# Fitting a Helical Minibinder to the Resolvase RusA

This site on RusA poses a problem of mixed chemistry. Leucines and methionines form an oily patch along a helix, with lysines, arginines and aspartates close by. A binder has to cover nonpolar surface while leaving charged groups either water or a suitable partner.

The target is the Holliday junction resolvase RusA, a prophage-encoded endonuclease from Brevibacterium, and the binder is a 65-residue minibinder whose two helices are joined by a loop. All structures and binding effects here come from computer modelling, with nothing measured.

Target sequence: MTELIVDIHKDMWQTANDRTHWARKAKRTKAVRLLANMTARSQKLTVPTPCIAIAQIGYLAADKSRVDVDNAQPTLKAVIDGITDAGAWADDDSKSVGEISYRRGPRSPVKDHYRIHLKFIDQHVPF

Starting binder: QEEERERRRERLIKKYQKAYKKFMKALVKIADDDDDGYHYDSPDYKRALELADILQELRQQILQQ

The two are predicted to dock like this:
Amino acid sequence: MTELIVDIHKDMWQTANDRTHWARKAKRTKAVRLLANMTARSQKLTVPTPCIAIAQIGYLAADKSRVDVDNAQPTLKAVIDGITDAGAWADDDSKSVGEISYRRGPRSPVKDHYRIHLKFIDQHVPF
Amino acid sequence: QEEERERRRERLIKKYQKAYKKFMKALVKIADDDDDGYHYDSPDYKRALELADILQELRQQILQQ
Repeated sequence: MTELIVDIHKDMWQTANDRTHWARKAKRTKAVRLLANMTARSQKLTVPTPCIAIAQIGYLAADKSRVDVDNAQPTLKAVIDGITDAGAWADDDSKSVGEISYRRGPRSPVKDHYRIHLKFIDQHVPF
Repeated sequence: QEEERERRRERLIKKYQKAYKKFMKALVKIADDDDDGYHYDSPDYKRALELADILQELRQQILQQ
């Protein structure tokens, strides 16, 4: 199975309270994009295309109120862009993730970090 | 046995956490300093790539526990 795990510091995670300075927020989003890029490259990630993605979101121990799976969407976008920057898609014709399902995953094992665990399911049909 | 495996896993997770904090710190610096060009030769960028490899190895070791 093709997988990618990235751990994102709570200060870079999109929350309901997003009144942070615009320039600071943009730089932190760029850092998440770089994080995913370098993680994918180090793993030599190759994602089958077309595929379906399942994003399991690991929450902080202290942040049990995170039923907001939707709160992950902006951060996940930066991660997907980083995977694209790494050239990890088997077909570069488009960003060929047809569908992303969000699910609560196990609690994050990294203090003060949320976890995005992406699982890519090959949708290639041999004929 | 099982308890020894759990202790090794906890030690590996602590190492992973420490390396990850360094990795994120390096990435924030790169993102903050980059004004449109990538500085692929910069010490921060090279350090981040090294940390990415260290983290990948630690993940594999943790998964083997």

Each step makes one or more changes to the parent sequence, the best design up to that point, and is compared with it.

## The second helix and target Met38

A48V enlarges a binder alanine that rests against target Met38. Predicted affinity falls. Valine still touches Met38, but binder Leu27 loses its hold on that residue, suggesting that the extra bulk disturbs nearby packing.

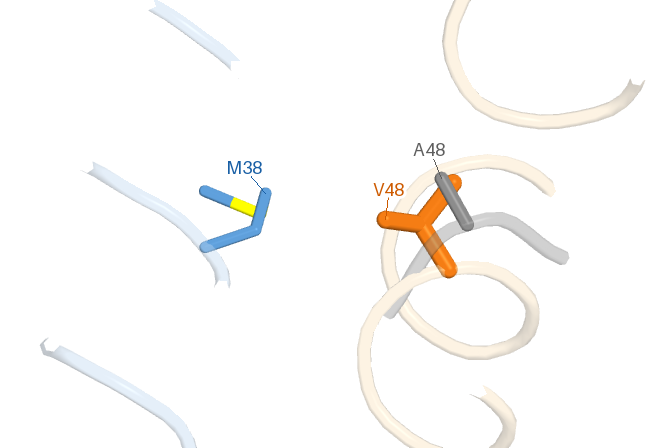
A48V beside target Met38, with the old side chain in gray, the new one in orange and the target's residues in blue. Dashes in these pictures mark polar contacts in a single prediction; the discussion ignores those that don't recur across predictions.

A48F puts an aromatic ring in place of the same alanine. The design ranks far worse, and the model cannot place it with confidence. There is probably little spare room against Met38.

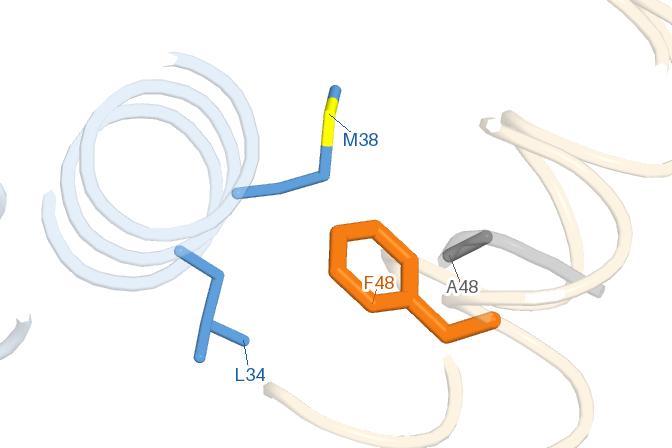
A48F with target Leu34 and Met38.

Y45K replaces a binder tyrosine that lies on target Met38 and hydrogen-bonds to Arg41. This ranks worse. Lysine keeps the Met38 contact but loses the hydrogen bond, and its positive charge is likely a poor neighbor for arginine. The starting design remains the parent sequence.

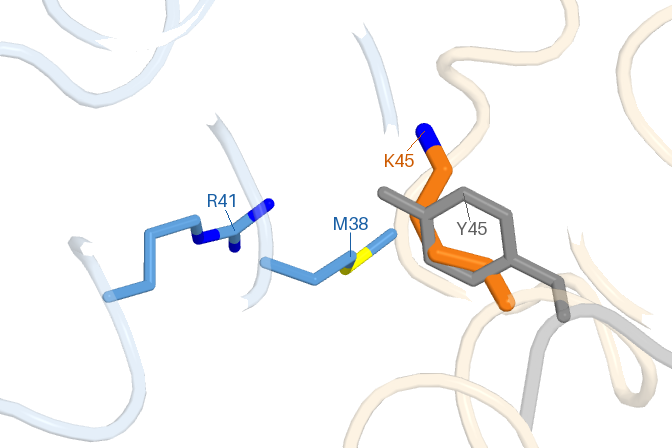
Y45K with target Met38 and Arg41.

## The face of the first helix

V28Y changes a binder valine whose only partner is target Met12. Predicted affinity rises sharply, and this becomes the parent sequence. Tyrosine keeps Met12 and also reaches target Lys27, Arg28 and Ala31. Its ring probably covers surface that valine is too short to reach, including the nonpolar stems of the basic side chains.

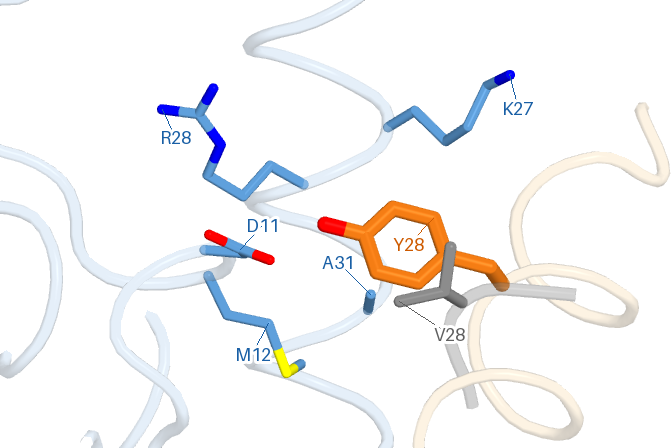
V28Y among target Asp11, Met12, Lys27, Arg28 and Ala31.

Next comes Y20D/Y28Q/Y40F/A48S. Binder Tyr20 lies along the target strand from Asp7 to His9 and against His113, Tyr28 holds the patch just described, Tyr40 touches Arg41, and Ala48 meets Met38. The ranking is about the same, so the changes are not kept. Asp20 hydrogen-bonds to target His113, Gln28 retains only Met12, Phe40 moves to Asn37 and Asp85, and Ser48 stays on Met38. New contacts may offset lost ones, but the individual effects cannot be separated.

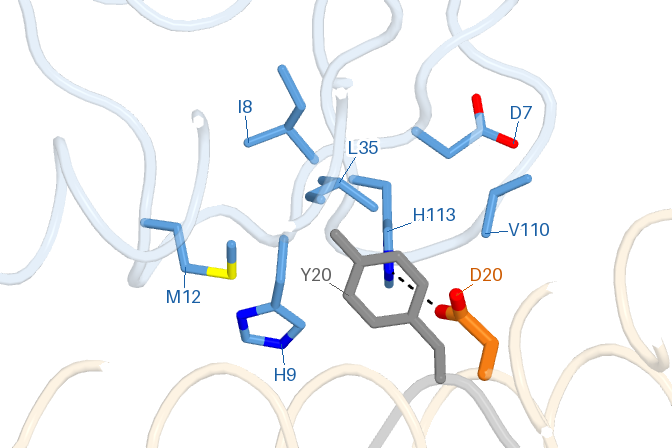
Y20D with target Asp7, Ile8, His9, Met12, Leu35, Val110 and His113.

L27E puts an acid where a binder leucine nestles among target Leu34, Leu35 and Met38. Predicted affinity falls steeply, and no reliable binding mode emerges. A carboxylate here would presumably have to shed water without finding a polar partner.

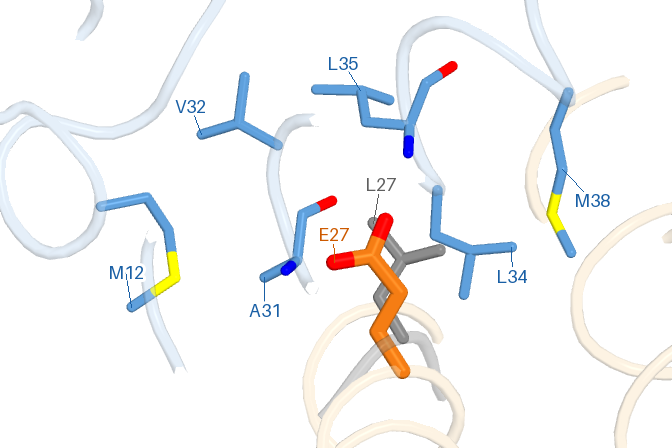
L27E with target Met12, Ala31, Val32, Leu34, Leu35 and Met38.

Y20F removes the hydroxyl from binder Tyr20, which hydrogen-bonds to the target backbone at Asp7 and His9. Predicted affinity holds level, and the parent sequence stays. The ring still contacts Asp7, His9 and His113 and adds Leu35, so the hydrogen bonds appear dispensable.

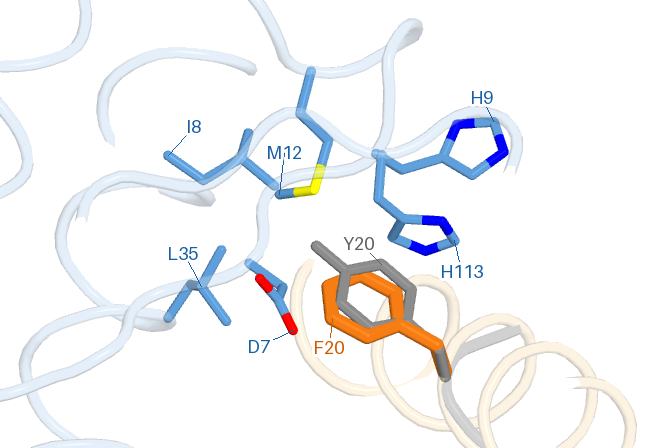
Y20F with target Asp7, Ile8, His9, Met12, Leu35 and His113.

D32W replaces the binder aspartate that forms a salt bridge with target Lys27. The result ranks far worse, with no dependable model of the complex. Both the lost charge and the added bulk are possible causes.

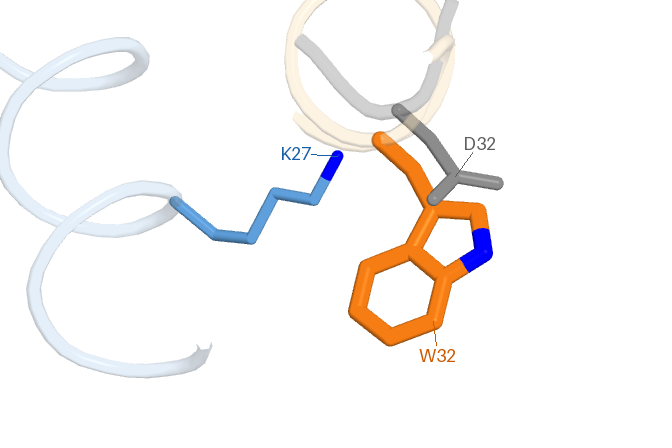
D32W beside target Lys27.

## The nonpolar patch and its rim

F23I/Y28D/A31K/L49H alters binder Phe23 (on target Leu35 and Met38), Tyr28 (on the Met12 patch), Ala31 (on Lys30 and Ala31) and Leu49 (on Met38). Predicted affinity falls a long way. The binder shifts: His49 now meets target Ile54 and Arg103, Asp28 has no stable partner, and Ile23 and Lys31 only graze the target. Making several packing positions polar or charged plausibly undoes the original fit, though no single change can be blamed.

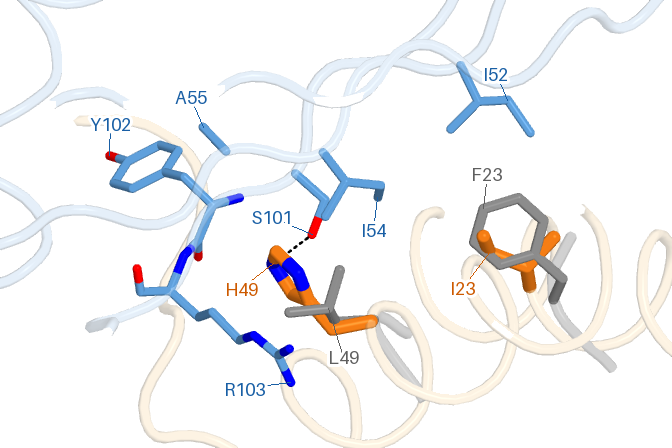
L49H and F23I, with the old binder laid onto the new pose, near target Ile52, Ile54, Ala55, Ser101, Tyr102 and Arg103.

In L27F/I30T/Y40W/R59E, the binder residues replaced are Leu27 in the oily patch, Ile30 on target Leu34, Tyr40 on Arg41 and Arg59 on Ile5. This design ranks far worse. The binder again repositions, with Phe27 reaching toward target Met12, Thr30 losing contact, Trp40 landing on Lys27 and Glu59 pairing with Arg41. The new salt bridge apparently cannot make up for the disturbed packing.

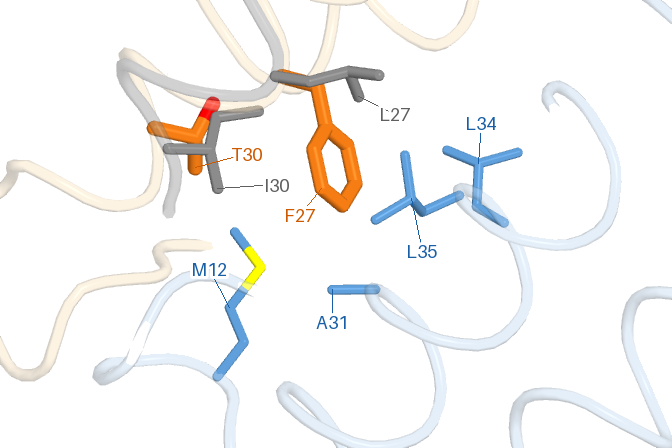
L27F and I30T, with the old binder laid onto the new pose, near target Met12, Ala31, Leu34 and Leu35.

M24K/D32S/A48G/Q56N changes binder Met24 (against target His9 and Met12), Asp32 (paired with Lys27), Ala48 (on Met38) and Gln56 (brushing Ser42 and Gln43). Predicted affinity rises, and all four changes pass into the parent sequence.

Lys24 preserves methionine's contacts and adds a salt bridge to target Asp11, a natural fit for a hydrocarbon stem with a charged tip. Ser32, Gly48 and Asn56 make only faint contact, while binder Tyr40 gains hydrogen bonds to target Asn37 and the Asp85 backbone. Any of these could contribute. Since the Lys27 salt bridge can evidently be given up, bulk looks the likelier problem with Trp32.

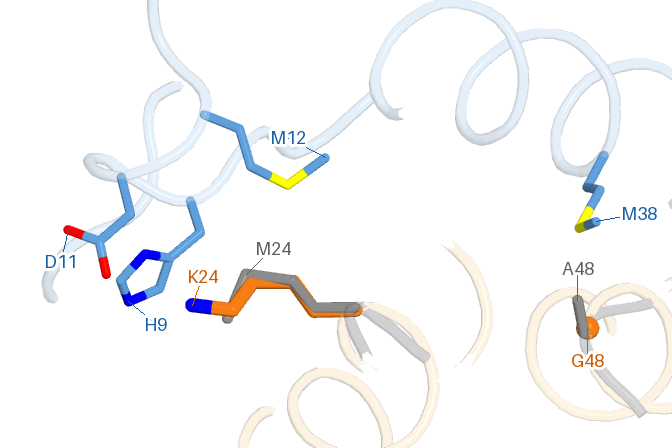
M24K and A48G with target His9, Asp11, Met12 and Met38.

## The loop and the end of the first helix

Y38D replaces a tyrosine in the binder's loop that touches target Leu34 and Asn37 and hydrogen-bonds to Asp85. The ranking hardly moves, and the change is dropped. Aspartate finds no lasting partner, so the tyrosine's contacts seem to add little overall.

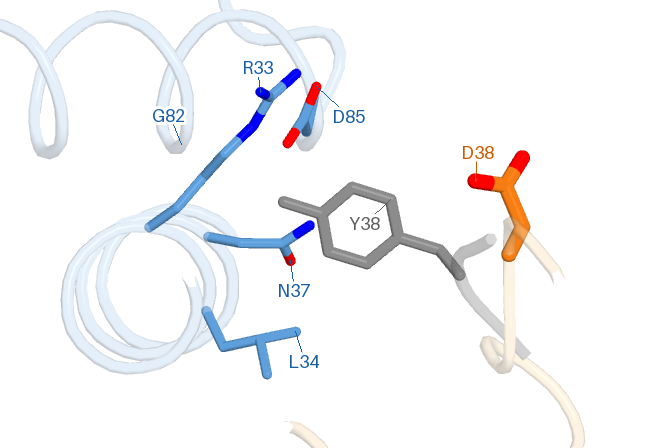
Y38D with target Arg33, Leu34, Asn37, Gly82 and Asp85.

Q17I/A31V/Y38F/R59K changes that same tyrosine along with binder Gln17 (on target Val110 and bonded to the Lys111 backbone), Ala31 (on Lys30 and Ala31) and Arg59 (on Ile5, paired with Asp7 and close to the like-charged Arg115). Predicted affinity is essentially unchanged, leaving the parent sequence in place. Ile17 keeps target Val110, Val31 adds Lys27, Phe38 meets Arg33, Leu34 and Asp85, and Lys59 bonds to the Ile5 backbone. These look like roughly even trades.

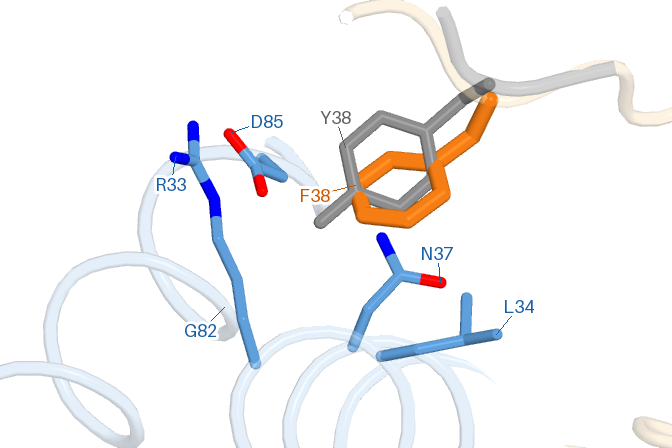
Y38F with target Arg33, Leu34, Asn37, Gly82 and Asp85.

A31V/S32D/Y40P/L51F revisits binder Ala31 and also replaces Ser32, which grazes target Lys27, Tyr40, which bonds to Asn37 and Asp85, and Leu51, which has no steady partner. It ranks alongside the parent sequence and is not adopted. Val31 again reaches target Lys27 and Asp32 restores the salt bridge, while Pro40 only skims Arg41 and Phe51 makes no stable contact. The effects may be small, or they may cancel.

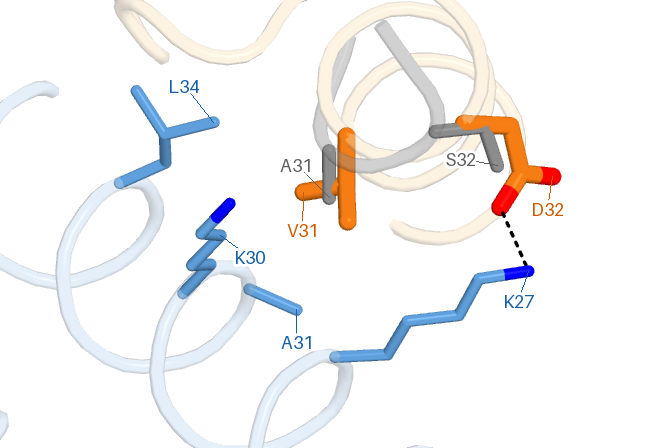
A31V and S32D with target Lys27, Lys30, Ala31 and Leu34.

## Along both helices and the loop

F23V shrinks the binder ring that covers target Leu35 and Met38. No real difference in predicted affinity follows, so phenylalanine stays. Valine scarcely reaches Leu35, but binder Tyr20 now packs there, which may compensate.

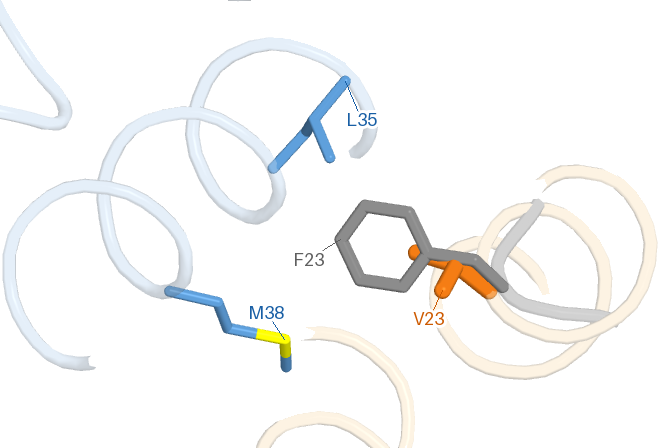
F23V with target Leu35 and Met38.

Y45F/L49P/D53L/L63Q runs down the binder's second helix. Tyr45 hydrogen-bonds to target Asn37 and Arg41, Leu49 lies on Met38, Arg41 and Ser42, Asp53 bonds to Ser42, and Leu63 brushes Ile5. The design ranks worse. Phe45 and Leu53 give up those hydrogen bonds, and Gln63 loses contact. Pro49 keeps leucine's partners but may strain the helix, so either the lost bonds or the backbone could be responsible.

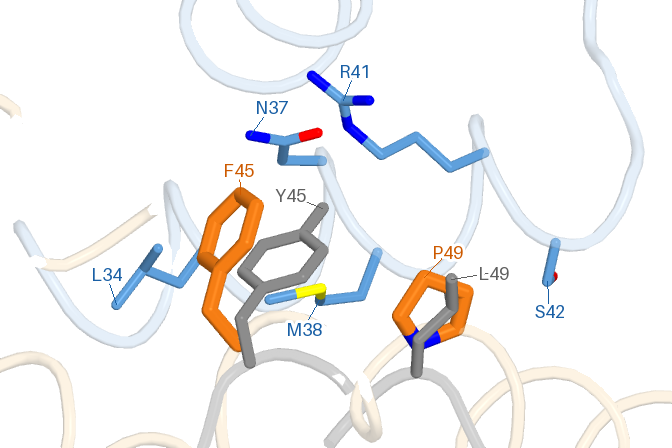
Y45F and L49P with target Leu34, Asn37, Met38, Arg41 and Ser42.

Y20P puts proline into the binder's first helix, where Tyr20 contacts target Asp7, His9 and His113. Predicted affinity falls heavily. Only the His113 contact survives. Aspartate also lost the strand contacts in a design that held its rank, so the likelier cause is proline's disruption of helical hydrogen bonding.

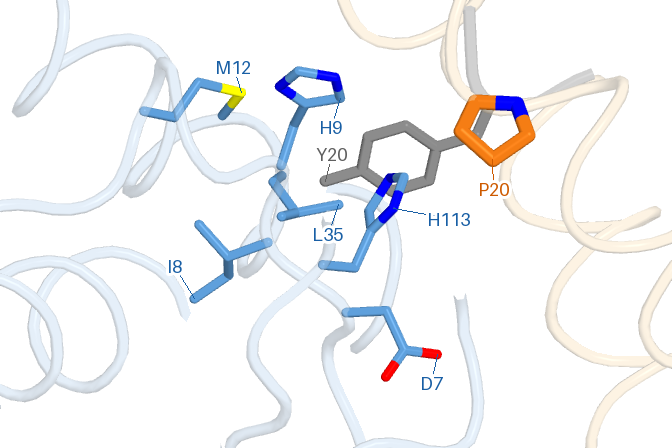
Y20P with target Asp7, Ile8, His9, Met12, Leu35 and His113.

Y40F takes the hydroxyl off binder Tyr40, which touches target Arg41 and bonds to Asn37 and the Asp85 backbone. The ranking stays level, and the change is not kept. Phenylalanine makes only slight contact with Arg41, suggesting that those exposed hydrogen bonds are worth little.

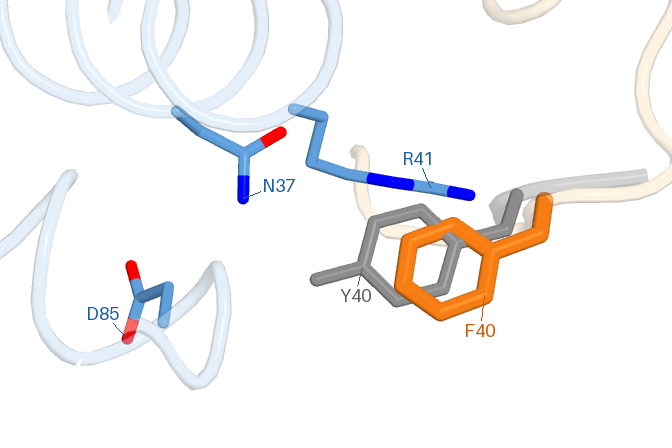
Y40F with target Asn37, Arg41 and Asp85.

## What this site asks of a binder

The best design carries M24K/V28Y/D32S/A48G/Q56N. It ranks far better than the start, and its interface is predicted with confidence.

Final binder: QEEERERRRERLIKKYQKAYKKFKKALYKIASDDDDGYHYDSPDYKRGLELADILNELRQQILQQ

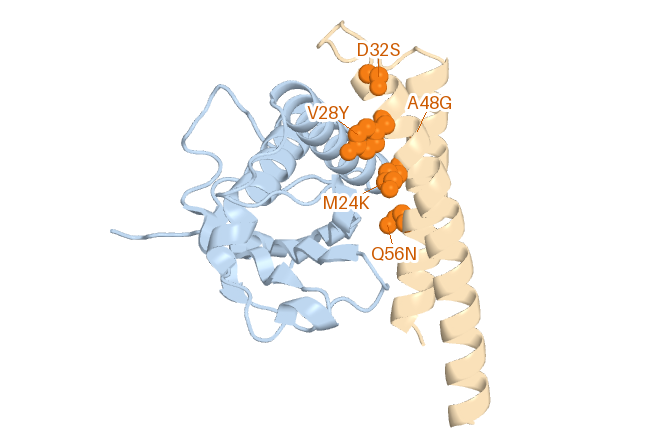
The final complex, with the target in pale blue, the binder in pale orange and side chains that differ from the start as orange spheres.

The predictions favor a nonpolar center, with binder Leu27 against target Leu34, Leu35 and Met38. Tyrosine at binder position 28, spanning target Met12, Lys27, Arg28 and Ala31, is the one gain traced to a single change, although glutamine is tolerated there in one combination. On the second helix, the predictions favor a very small residue at 48 and a tyrosine at 45 that can cover target Met38 while bonding to Arg41. Lysine at 24 suits target Asp11, though its benefit is never isolated.

Binder positions 20, 23, 38 and 40 are more forgiving, and several hydrogen bonds there can go at little predicted cost. The substitutions to avoid are an acid at 27, bulk at 32 or 48, lysine at 45, proline within the first helix, and several polar replacements at once on the packing face.